# A nanobody against an ArsR-type helix-turn-helix protein

A surface that mixes charged and nonpolar groups asks two things of a binder: it must cover the exposed hydrocarbon, and it must supply partners for the polar groups it takes out of water. This site on an HTH arsR-type domain-containing protein from Oscillospiraceae is such a surface. Methionine, proline and isoleucine lie among carboxylates, glutamines and basic side chains, and exposed backbone at the end of a helix offers hydrogen bonds of its own.

Target sequence: MANPAKDAAALCALLANENRMVILCHLMTGPMNVGQLHKRLKGITQSALSQHLTLLRANRIVECDKQGQSMVYKIVDQRAIRLIETVEEIFLLKAAAGMPPDGETNERK

Starting nanobody (VHH) sequence: EVQLVESGGGLVQPGGSLRLSCAASGFTVSSYAMAWFRQAPGKEREGVSGIASLYGSTYYADSVKGRFTISSDNAKNTVYLQMNSLRPEDTAVYYCARGYRSPDYWDRPSDMLYWGKGTLVTVSS

In silico complex, binder last:
Amino acid sequence: MANPAKDAAALCALLANENRMVILCHLMTGPMNVGQLHKRLKGITQSALSQHLTLLRANRIVECDKQGQSMVYKIVDQRAIRLIETVEEIFLLKAAAGMPPDGETNERK
Amino acid sequence: EVQLVESGGGLVQPGGSLRLSCAASGFTVSSYAMAWFRQAPGKEREGVSGIASLYGSTYYADSVKGRFTISSDNAKNTVYLQMNSLRPEDTAVYYCARGYRSPDYWDRPSDMLYWGKGTLVTVSS
Repeated sequence: MANPAKDAAALCALLANENRMVILCHLMTGPMNVGQLHKRLKGITQSALSQHLTLLRANRIVECDKQGQSMVYKIVDQRAIRLIETVEEIFLLKAAAGMPPDGETNERK
Repeated sequence: EVQLVESGGGLVQPGGSLRLSCAASGFTVSSYAMAWFRQAPGKEREGVSGIASLYGSTYYADSVKGRFTISSDNAKNTVYLQMNSLRPEDTAVYYCARGYRSPDYWDRPSDMLYWGKGTLVTVSS
């Protein structure tokens, strides 16, 4: 009847990308526009970021709403929310209390 | 499965007190902004109080400041709303909600990801 293994594999495939994972983790902090996300995602072009957001939106993992003069993204898929929560618990919150460091605590920040 | 179950509502006289509880399962309350909302008959749902344990912060609507206290017991994964000096205008269904990790817009229903079913509080002589 339903094929939960296939549905699960498809959702996991959408999350199986370093940049998309980081995007979704930031959106767990709160809704953000492209500029806000781009500032938090060092080493990615805005064009590449927009392509990831387009993919996530096309698969209804996120949606985009107008707030004032900007388009704001938010996670809407409850399954993705649960998976990101688990990833953050296992890898991100345990490894870095709060924001992940950039690997150094010198003056470069 | 994420669930939020409110309890502690009831009938109380003006000037009285109630403590509402929001028992959470499927996530850790200390990791998210948690908020209480209320909806009186014929009115829109409004934010009452919020707590964001990651930020060490609590928030209150002006109408309840000094009378209501939000808190959490992270070991029990439960959020509380202590309501003192209750007034008839506090009569409403009270809802527990979980937002994002940041408490920005803690009082906006559209920023809440999960809702409880509500518990009724009636303040009447």

None of these binders has been made or assayed, and every structure and binding effect is a computed prediction. Numbering runs sequentially along each chain and follows no antibody scheme.

In the starting model, the binder's third complementarity-determining region (CDR3) lies along target residues Met28 to Pro31 and also reaches Lys74, Gln78 and Glu88. The binder's Tyr32, in CDR1, and Arg98 converge on target Glu85. Each mutant is compared with the parent sequence, meaning the best design up to that point.

## Arginine 101 to isoleucine

Binder Arg101, in CDR3, forms a salt bridge with target Glu88 and a main-chain hydrogen bond with Met28. With isoleucine here, predicted binding is weaker. The mutant has no reliable modelled pose, but a likely cost is the positive charge that pairs with Glu88.

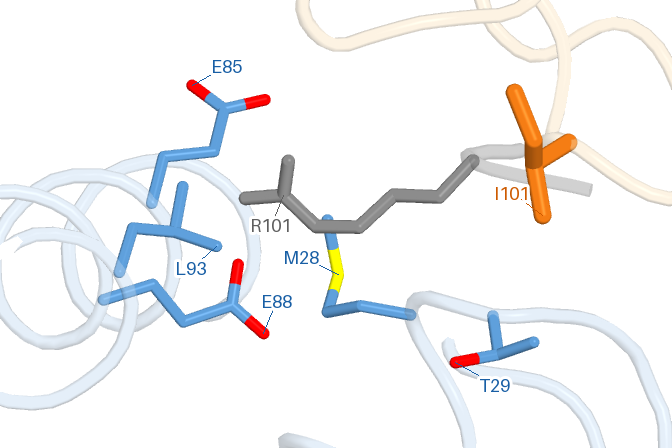
Arginine 101 to isoleucine, overlaid on the parent pose, with the old side chain gray, the new one orange, and target residues including Met28 and Glu88 blue. Throughout, dashed lines are the polar contacts of just the one model drawn; only those that persist from model to model count as bonds in the text.

## Tyrosine 32 to arginine and leucine 113 to isoleucine

Binder Tyr32 rests against target Glu85 and hydrogen-bonds to it, while Leu113 of CDR3 only grazes target Gln78 and Ile81. The pair of changes is disfavored by the calculation, which cannot place the mutant with confidence. Arginine might seem a natural partner for glutamate, yet it trades a rigid ring for a flexible chain. Either change could be responsible.

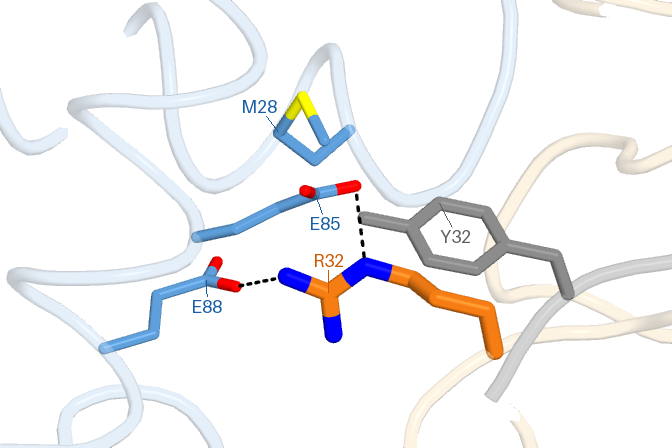
Tyrosine 32 to arginine, with target Met28, Glu85 and Glu88.

## Tyrosine 100 to phenylalanine

Tyr100 of CDR3 lies across target Met28, Thr29, Gly30 and Pro31, and phenylalanine removes only its hydroxyl. The change is predicted to destabilize the complex, and no dependable pose emerges. The hydroxyl appears to matter, although the parent's packing contacts do not explain why.

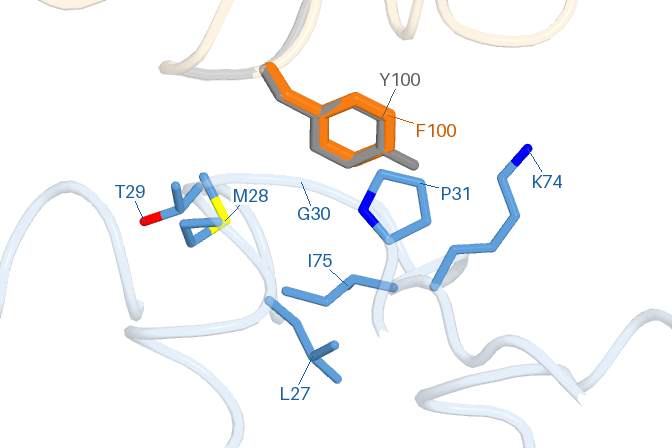
Tyrosine 100 to phenylalanine, overlaid on the parent pose beside target Leu27 to Pro31, Lys74 and Ile75.

## Tyrosine 100 to leucine

Leucine puts a branched aliphatic group where the binder's ring covers target Met28 to Pro31. Predicted binding is weaker, and the mutant's position on the target is uncertain. A flat ring can lie closely against glycine and proline, a fit that the shorter leucine probably cannot reproduce.

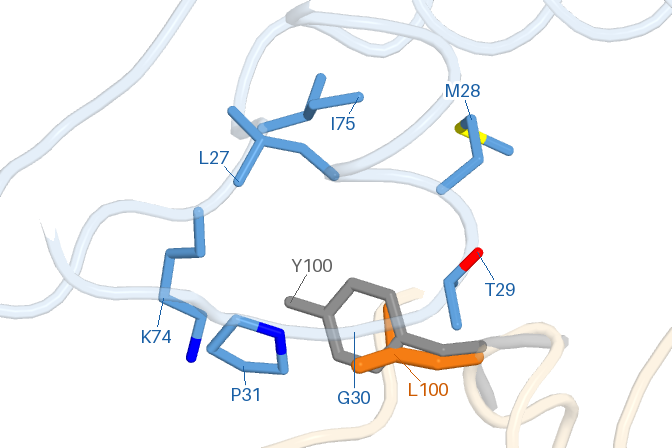
Tyrosine 100 to leucine, overlaid on the parent pose beside target Leu27 to Pro31, Lys74 and Ile75.

## Leucine 113 to glutamine and tyrosine 114 to valine

At the end of CDR3, Leu113 brushes target Gln78 and Ile81, and Tyr114 both packs against Gln78 and hydrogen-bonds to it. The calculation disfavors this mutant and leaves its contacts unresolved. A more polar residue beside a smaller one may cover the target helix poorly, but their effects cannot be separated.

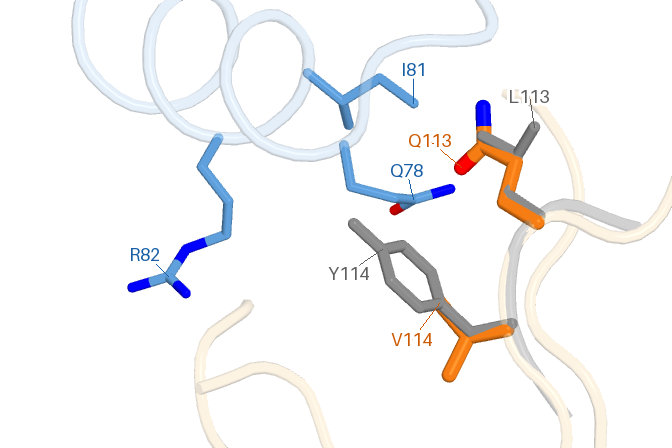
Leucine 113 to glutamine and tyrosine 114 to valine, overlaid on the parent pose near target Gln78, Ile81 and Arg82.

## Aspartate 111 to tyrosine

Asp111 of CDR3 makes only glancing contact with target Pro31 and Lys74. With tyrosine in its place, predicted binding is much stronger.

The new side chain packs against target Pro31, Gln67 and Lys74 and hydrogen-bonds to Asp65 and Gln67. Binder Tyr100 also gives up its contact with target Thr29, gaining packing against Ile75 and a hydrogen bond to that residue's backbone. Tyrosine probably suits position 111 because its ring covers proline and the hydrocarbon part of lysine while its hydroxyl reaches polar groups on the target strand. This mutant becomes the parent sequence.

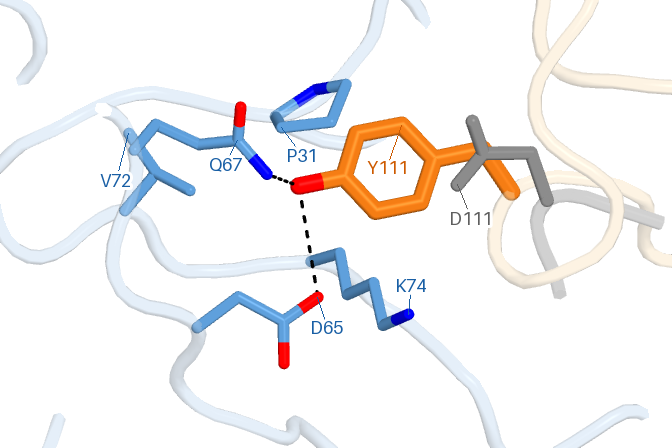
Aspartate 111 to tyrosine, with target Pro31, Asp65, Gln67, Val72 and Lys74.

## Tyrosine 114 to leucine

In the new parent, binder Tyr114 leans on target Gln78. Leucine leaves predicted binding about the same. It makes no persistent target contact, and binder Tyr111 loses its hydrogen bond to target Asp65, which suggests that neither lost interaction is decisive. The parent sequence keeps Tyr114.

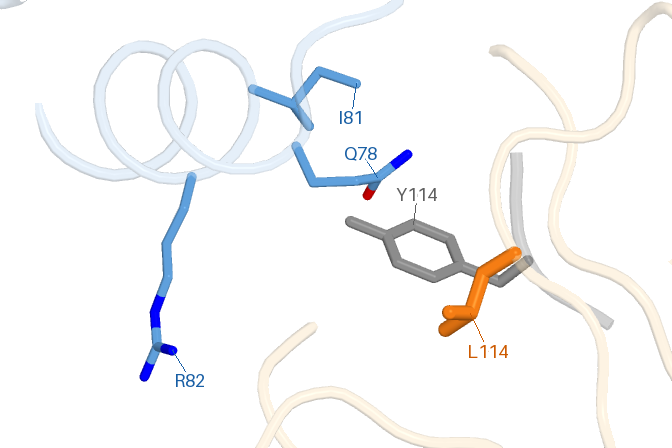
Tyrosine 114 to leucine, with target Gln78, Ile81 and Arg82.

## Tyrosine 100 to leucine and arginine 108 to lysine

Binder Tyr100 now touches target Gly30, Pro31 and Ile75 and bonds to the Ile75 backbone, while Arg108 of CDR3 just reaches target Gln67. Together the changes are predicted to destabilize the complex greatly, with no well-defined pose. Losing tyrosine is the likelier cause, since Leu100 alone is disfavored in the starting design, though Lys108 may contribute.

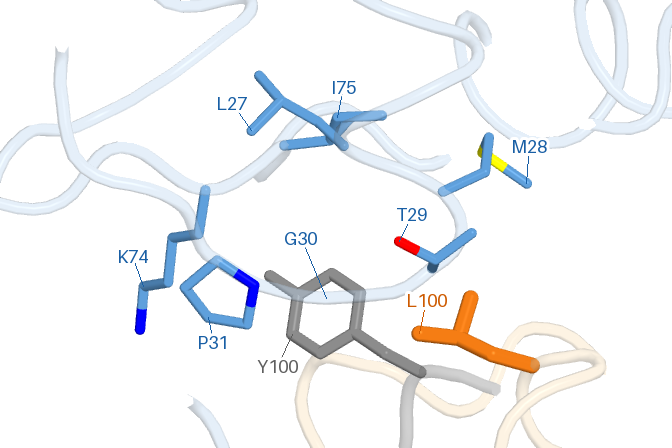
Tyrosine 100 to leucine, with target Leu27 to Pro31, Lys74 and Ile75.

## Tyrosine 32 to glutamate

Binder Tyr32 donates a hydrogen bond to target Glu85. Glutamate at this position is strongly disfavored by the calculation. No trustworthy arrangement is found, but replacing a donor with a carboxylate would be expected both to remove the bond and to bring two negative charges together.

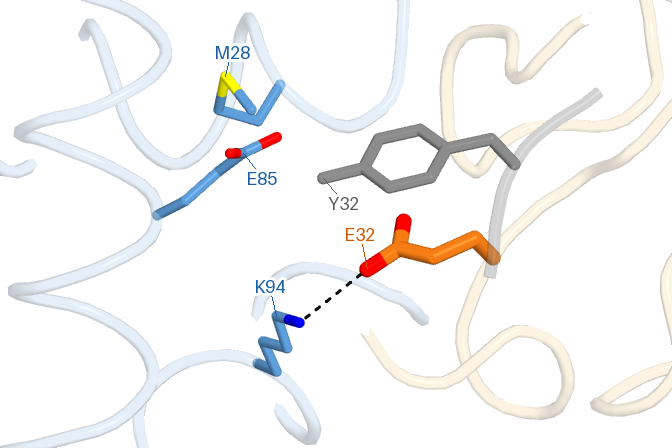
Tyrosine 32 to glutamate, with target Met28, Glu85 and Lys94.

## Aspartate 104 to glycine

The binder's Asp104, in CDR3, sits near a like charge, the target's Glu104. On changing it to glycine, predicted binding is weaker. Gly104 lightly touches target Glu104 and Asn106, binder Ser102 gains a hydrogen bond to the target's Thr29 backbone, and binder Tyr100 loses its packing against target Ile75. Added loop flexibility may outweigh any relief of repulsion.

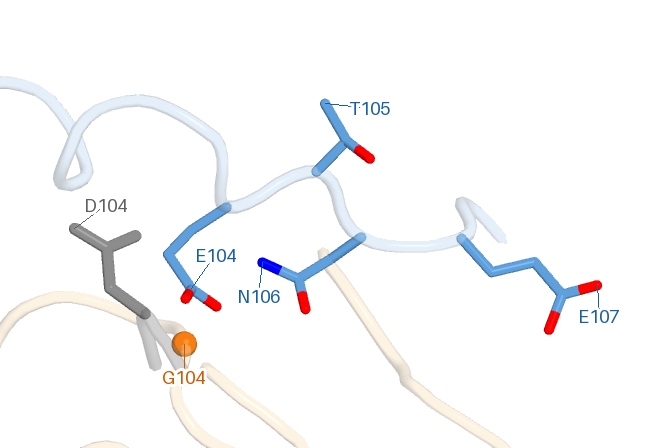
Binder aspartate 104 to glycine, with target Glu104, Thr105, Asn106 and Glu107.

## Tyrosine 114 to tryptophan

Binder Tyr114 packs against target Gln78 alone. Tryptophan is predicted to stabilize the complex. Its larger ring system keeps that contact and extends to target Ile81 and Arg82, about a turn along the helix. Since leucine makes little difference here, the gain plausibly comes from surface that neither smaller residue covers. Trp114 joins Tyr111 in the parent sequence.

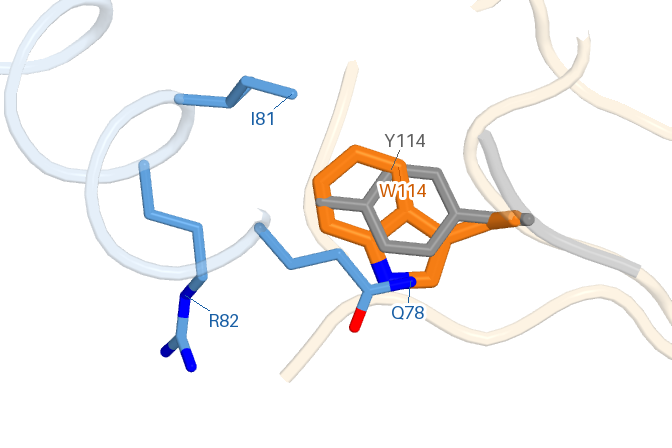
Tyrosine 114 to tryptophan, with target Gln78, Ile81 and Arg82.

## Aspartate 104 to valine

In this parent, binder Asp104 has no lasting contact with the target. With valine, predicted binding is much weaker, and the model settles on no clear pose. Direct contacts do not explain the loss. Taken with the glycine result, it suggests that aspartate helps maintain the shape of CDR3.

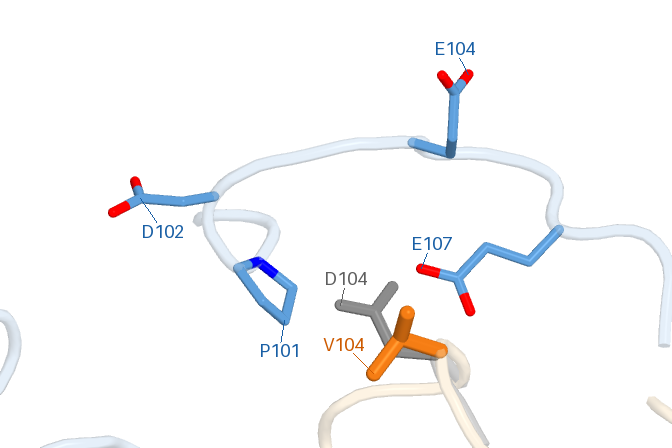
Binder aspartate 104 to valine, overlaid on the parent pose near target Pro101, Asp102, Glu104 and Glu107.

## Tyrosine 32 to phenylalanine

This change removes the hydroxyl through which binder Tyr32 bonds to target Glu85. The calculation strongly disfavors it. Phe32 packs against target Met28 and Glu85, so the ring still finds a place, but it offers the carboxylate no donor. The hydrogen bond therefore appears to be a major part of what tyrosine contributes.

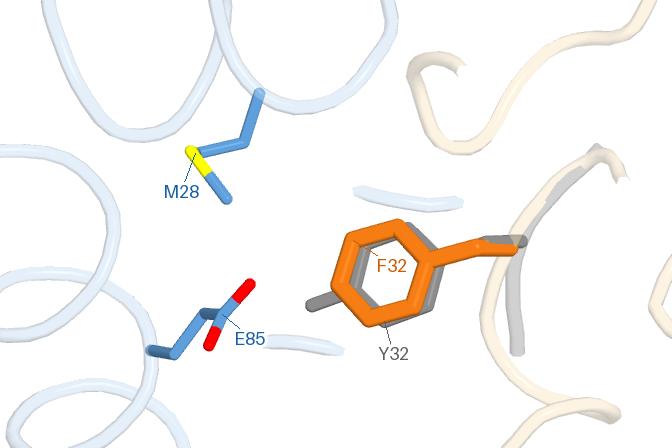
Tyrosine 32 to phenylalanine, with target Met28 and Glu85.

## Arginine 98 to tyrosine

Arg98, at the base of CDR3, forms a salt bridge with target Glu85. Tyrosine is predicted to destabilize the complex severely, and its contacts cannot be assigned with confidence. A neutral phenol can donate a hydrogen bond, but it presumably cannot replace the charge and geometry of the guanidinium group.

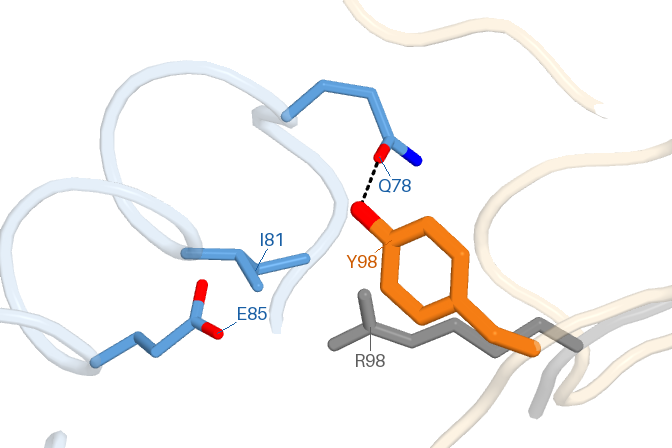
Arginine 98 to tyrosine, with target Gln78, Ile81 and Glu85.

## Arginine 101 to lysine and aspartate 107 to asparagine

Binder Arg101 now makes main-chain hydrogen bonds with target Met28 and Thr29, packs against Met28 and pairs with Glu88, but it also lies near the positive Lys94. Asp107 of CDR3 has no regular target partner. The double change is favored by the calculation.

Lys101 keeps the backbone bonds and salt bridge, adds packing against target Thr29 and Ala97, and no longer has the close approach to Lys94. Binder Asn107 makes no consistent contact, while binder Tyr32 gains packing against target Met28 and Glu85. A better-placed positive charge is a plausible explanation, but an indirect effect of neutralizing position 107 cannot be excluded. Both changes enter the parent sequence.

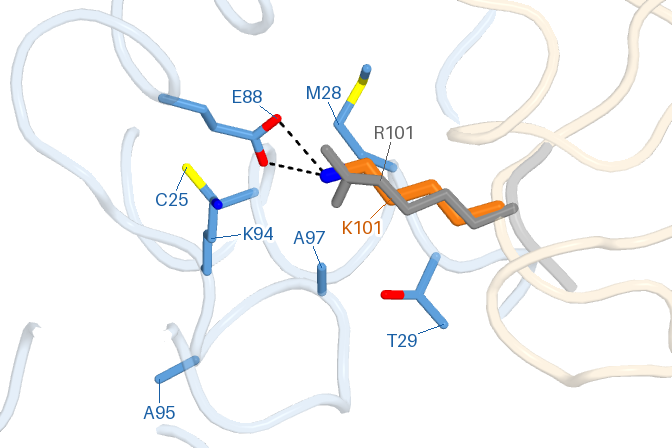
Arginine 101 to lysine, with target residues including Met28, Thr29, Glu88, Lys94 and Ala97.

## Tyrosine 32 to methionine and serine 110 to alanine

Binder Tyr32 contacts target Met28 and Glu85 and hydrogen-bonds to the latter, while Ser110 of CDR3 bonds through its backbone to target Lys74. Predicted binding is much weaker for this mutant. Met32 only skims target Met28, Ile81 and Glu85, and binder Tyr111 loses its bond to target Asp65. Ala110 preserves the backbone bond, so suspicion falls mainly on position 32, although the changes are not isolated.

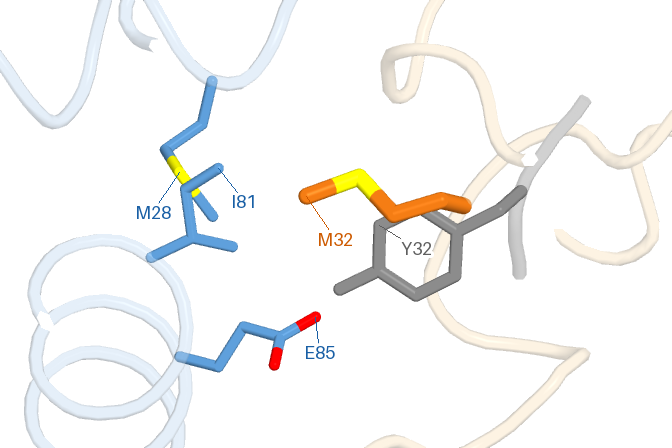
Tyrosine 32 to methionine, with target Met28, Ile81 and Glu85.

## Tyrosine 100 to phenylalanine and tyrosine 111 to valine

Both binder tyrosines touch target Pro31. Tyr100 also covers target Met28, Gly30 and Ile75 and bonds to the Ile75 backbone, while Tyr111 lies against target Lys74 and bonds to Asp65 and Gln67. The combination is heavily disfavored by the calculation and yields no credible pose. Removing two hydroxyls and a ring probably undermines both patches, in unknown proportions.

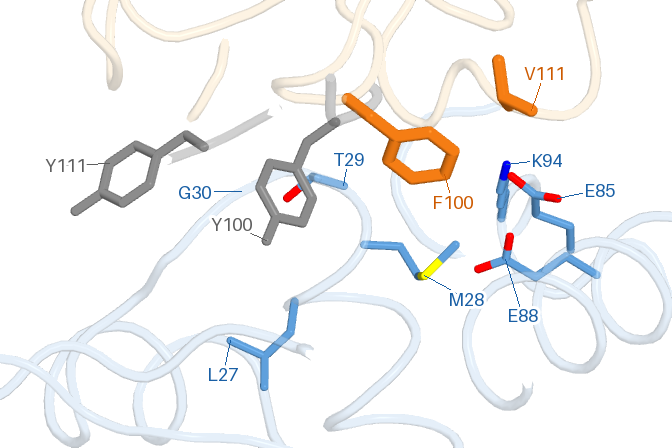
Tyrosine 100 to phenylalanine and tyrosine 111 to valine, with target Leu27 to Gly30, Glu85, Glu88 and Lys94.

## Tyrosine 100 to phenylalanine, with tyrosine 111 present

Here the only group removed is the hydroxyl of binder Tyr100, which bonds to the backbone of target Ile75. Predicted binding is much weaker. Phe100 packs against target Thr29, Gly30, Pro31 and Ile75, but the hydrogen bond and the Met28 contact are gone. The likely lesson is that a ring covering polar backbone needs to supply a partner for it.

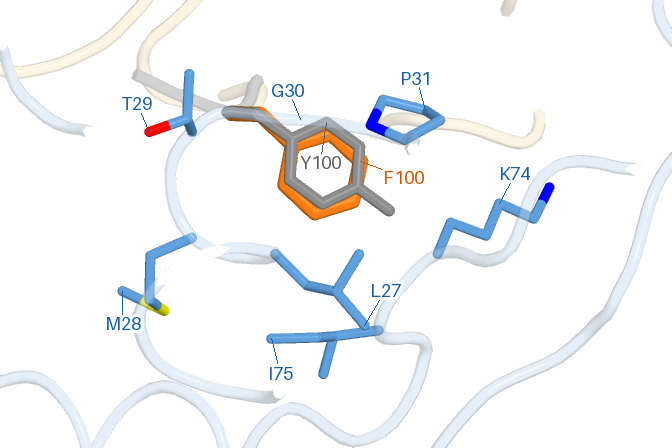
Tyrosine 100 to phenylalanine, with target Leu27 to Pro31, Lys74 and Ile75.

## Alanine 52 to serine

Ala52, in the binder's CDR2, makes no sustained contact with the target. Serine leaves predicted binding essentially unchanged. It finds no target partner either, as expected of a small change away from the interface, and it is not carried forward.

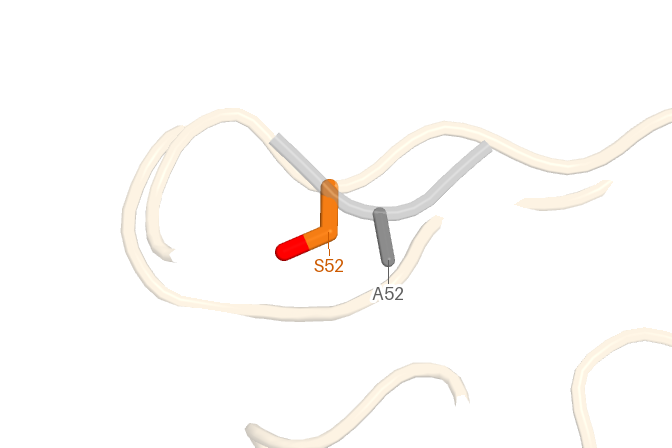
Alanine 52 to serine, with no target residue near enough to be drawn.

## The resulting design and what the site asks for

The best design carries four changes: arginine 101 to lysine, aspartate 107 to asparagine, aspartate 111 to tyrosine and tyrosine 114 to tryptophan. Its predicted binding is much stronger than that of the starting nanobody, and its interface is modelled with confidence.

Final sequence: EVQLVESGGGLVQPGGSLRLSCAASGFTVSSYAMAWFRQAPGKEREGVSGIASLYGSTYYADSVKGRFTISSDNAKNTVYLQMNSLRPEDTAVYYCARGYKSPDYWNRPSYMLWWGKGTLVTVSS

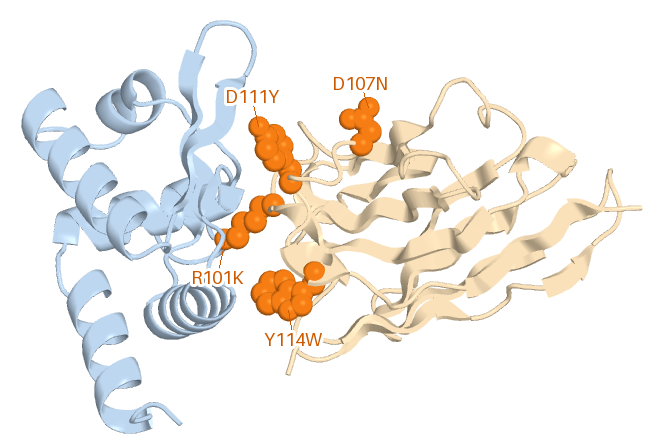
The whole final complex, with the target pale blue, the binder pale orange, and side chains that differ from the start as orange spheres.

The predictions favor tyrosine at binder positions 32, 100 and 111, where it combines packing with hydrogen bonds. The target partners are Glu85 for the first, the Ile75 backbone for the second, and Asp65 and Gln67 for the third. They also favor positive charges facing the acidic helix, with binder Arg98 at target Glu85 and binder Lys101, assessed only together with Asn107, at target Glu88. At position 114, a broad aromatic side chain best covers target Gln78, Ile81 and Arg82.

Around these groups, the final model shows backbone hydrogen bonds from binder residues 101 and 102 to the target's Met28 and Thr29 segment, from 110 to target Lys74, and from 113 to target Gln78. Binder Tyr105 adds packing against target Pro31 and Gln67.

The calculation disfavors removing the hydroxyl at position 32 or 100, giving up either salt bridge, or placing a carboxylate opposite target Glu85. It also disfavors glycine or valine in place of binder Asp104, so a loop residue with little target contact should not be assumed free to vary.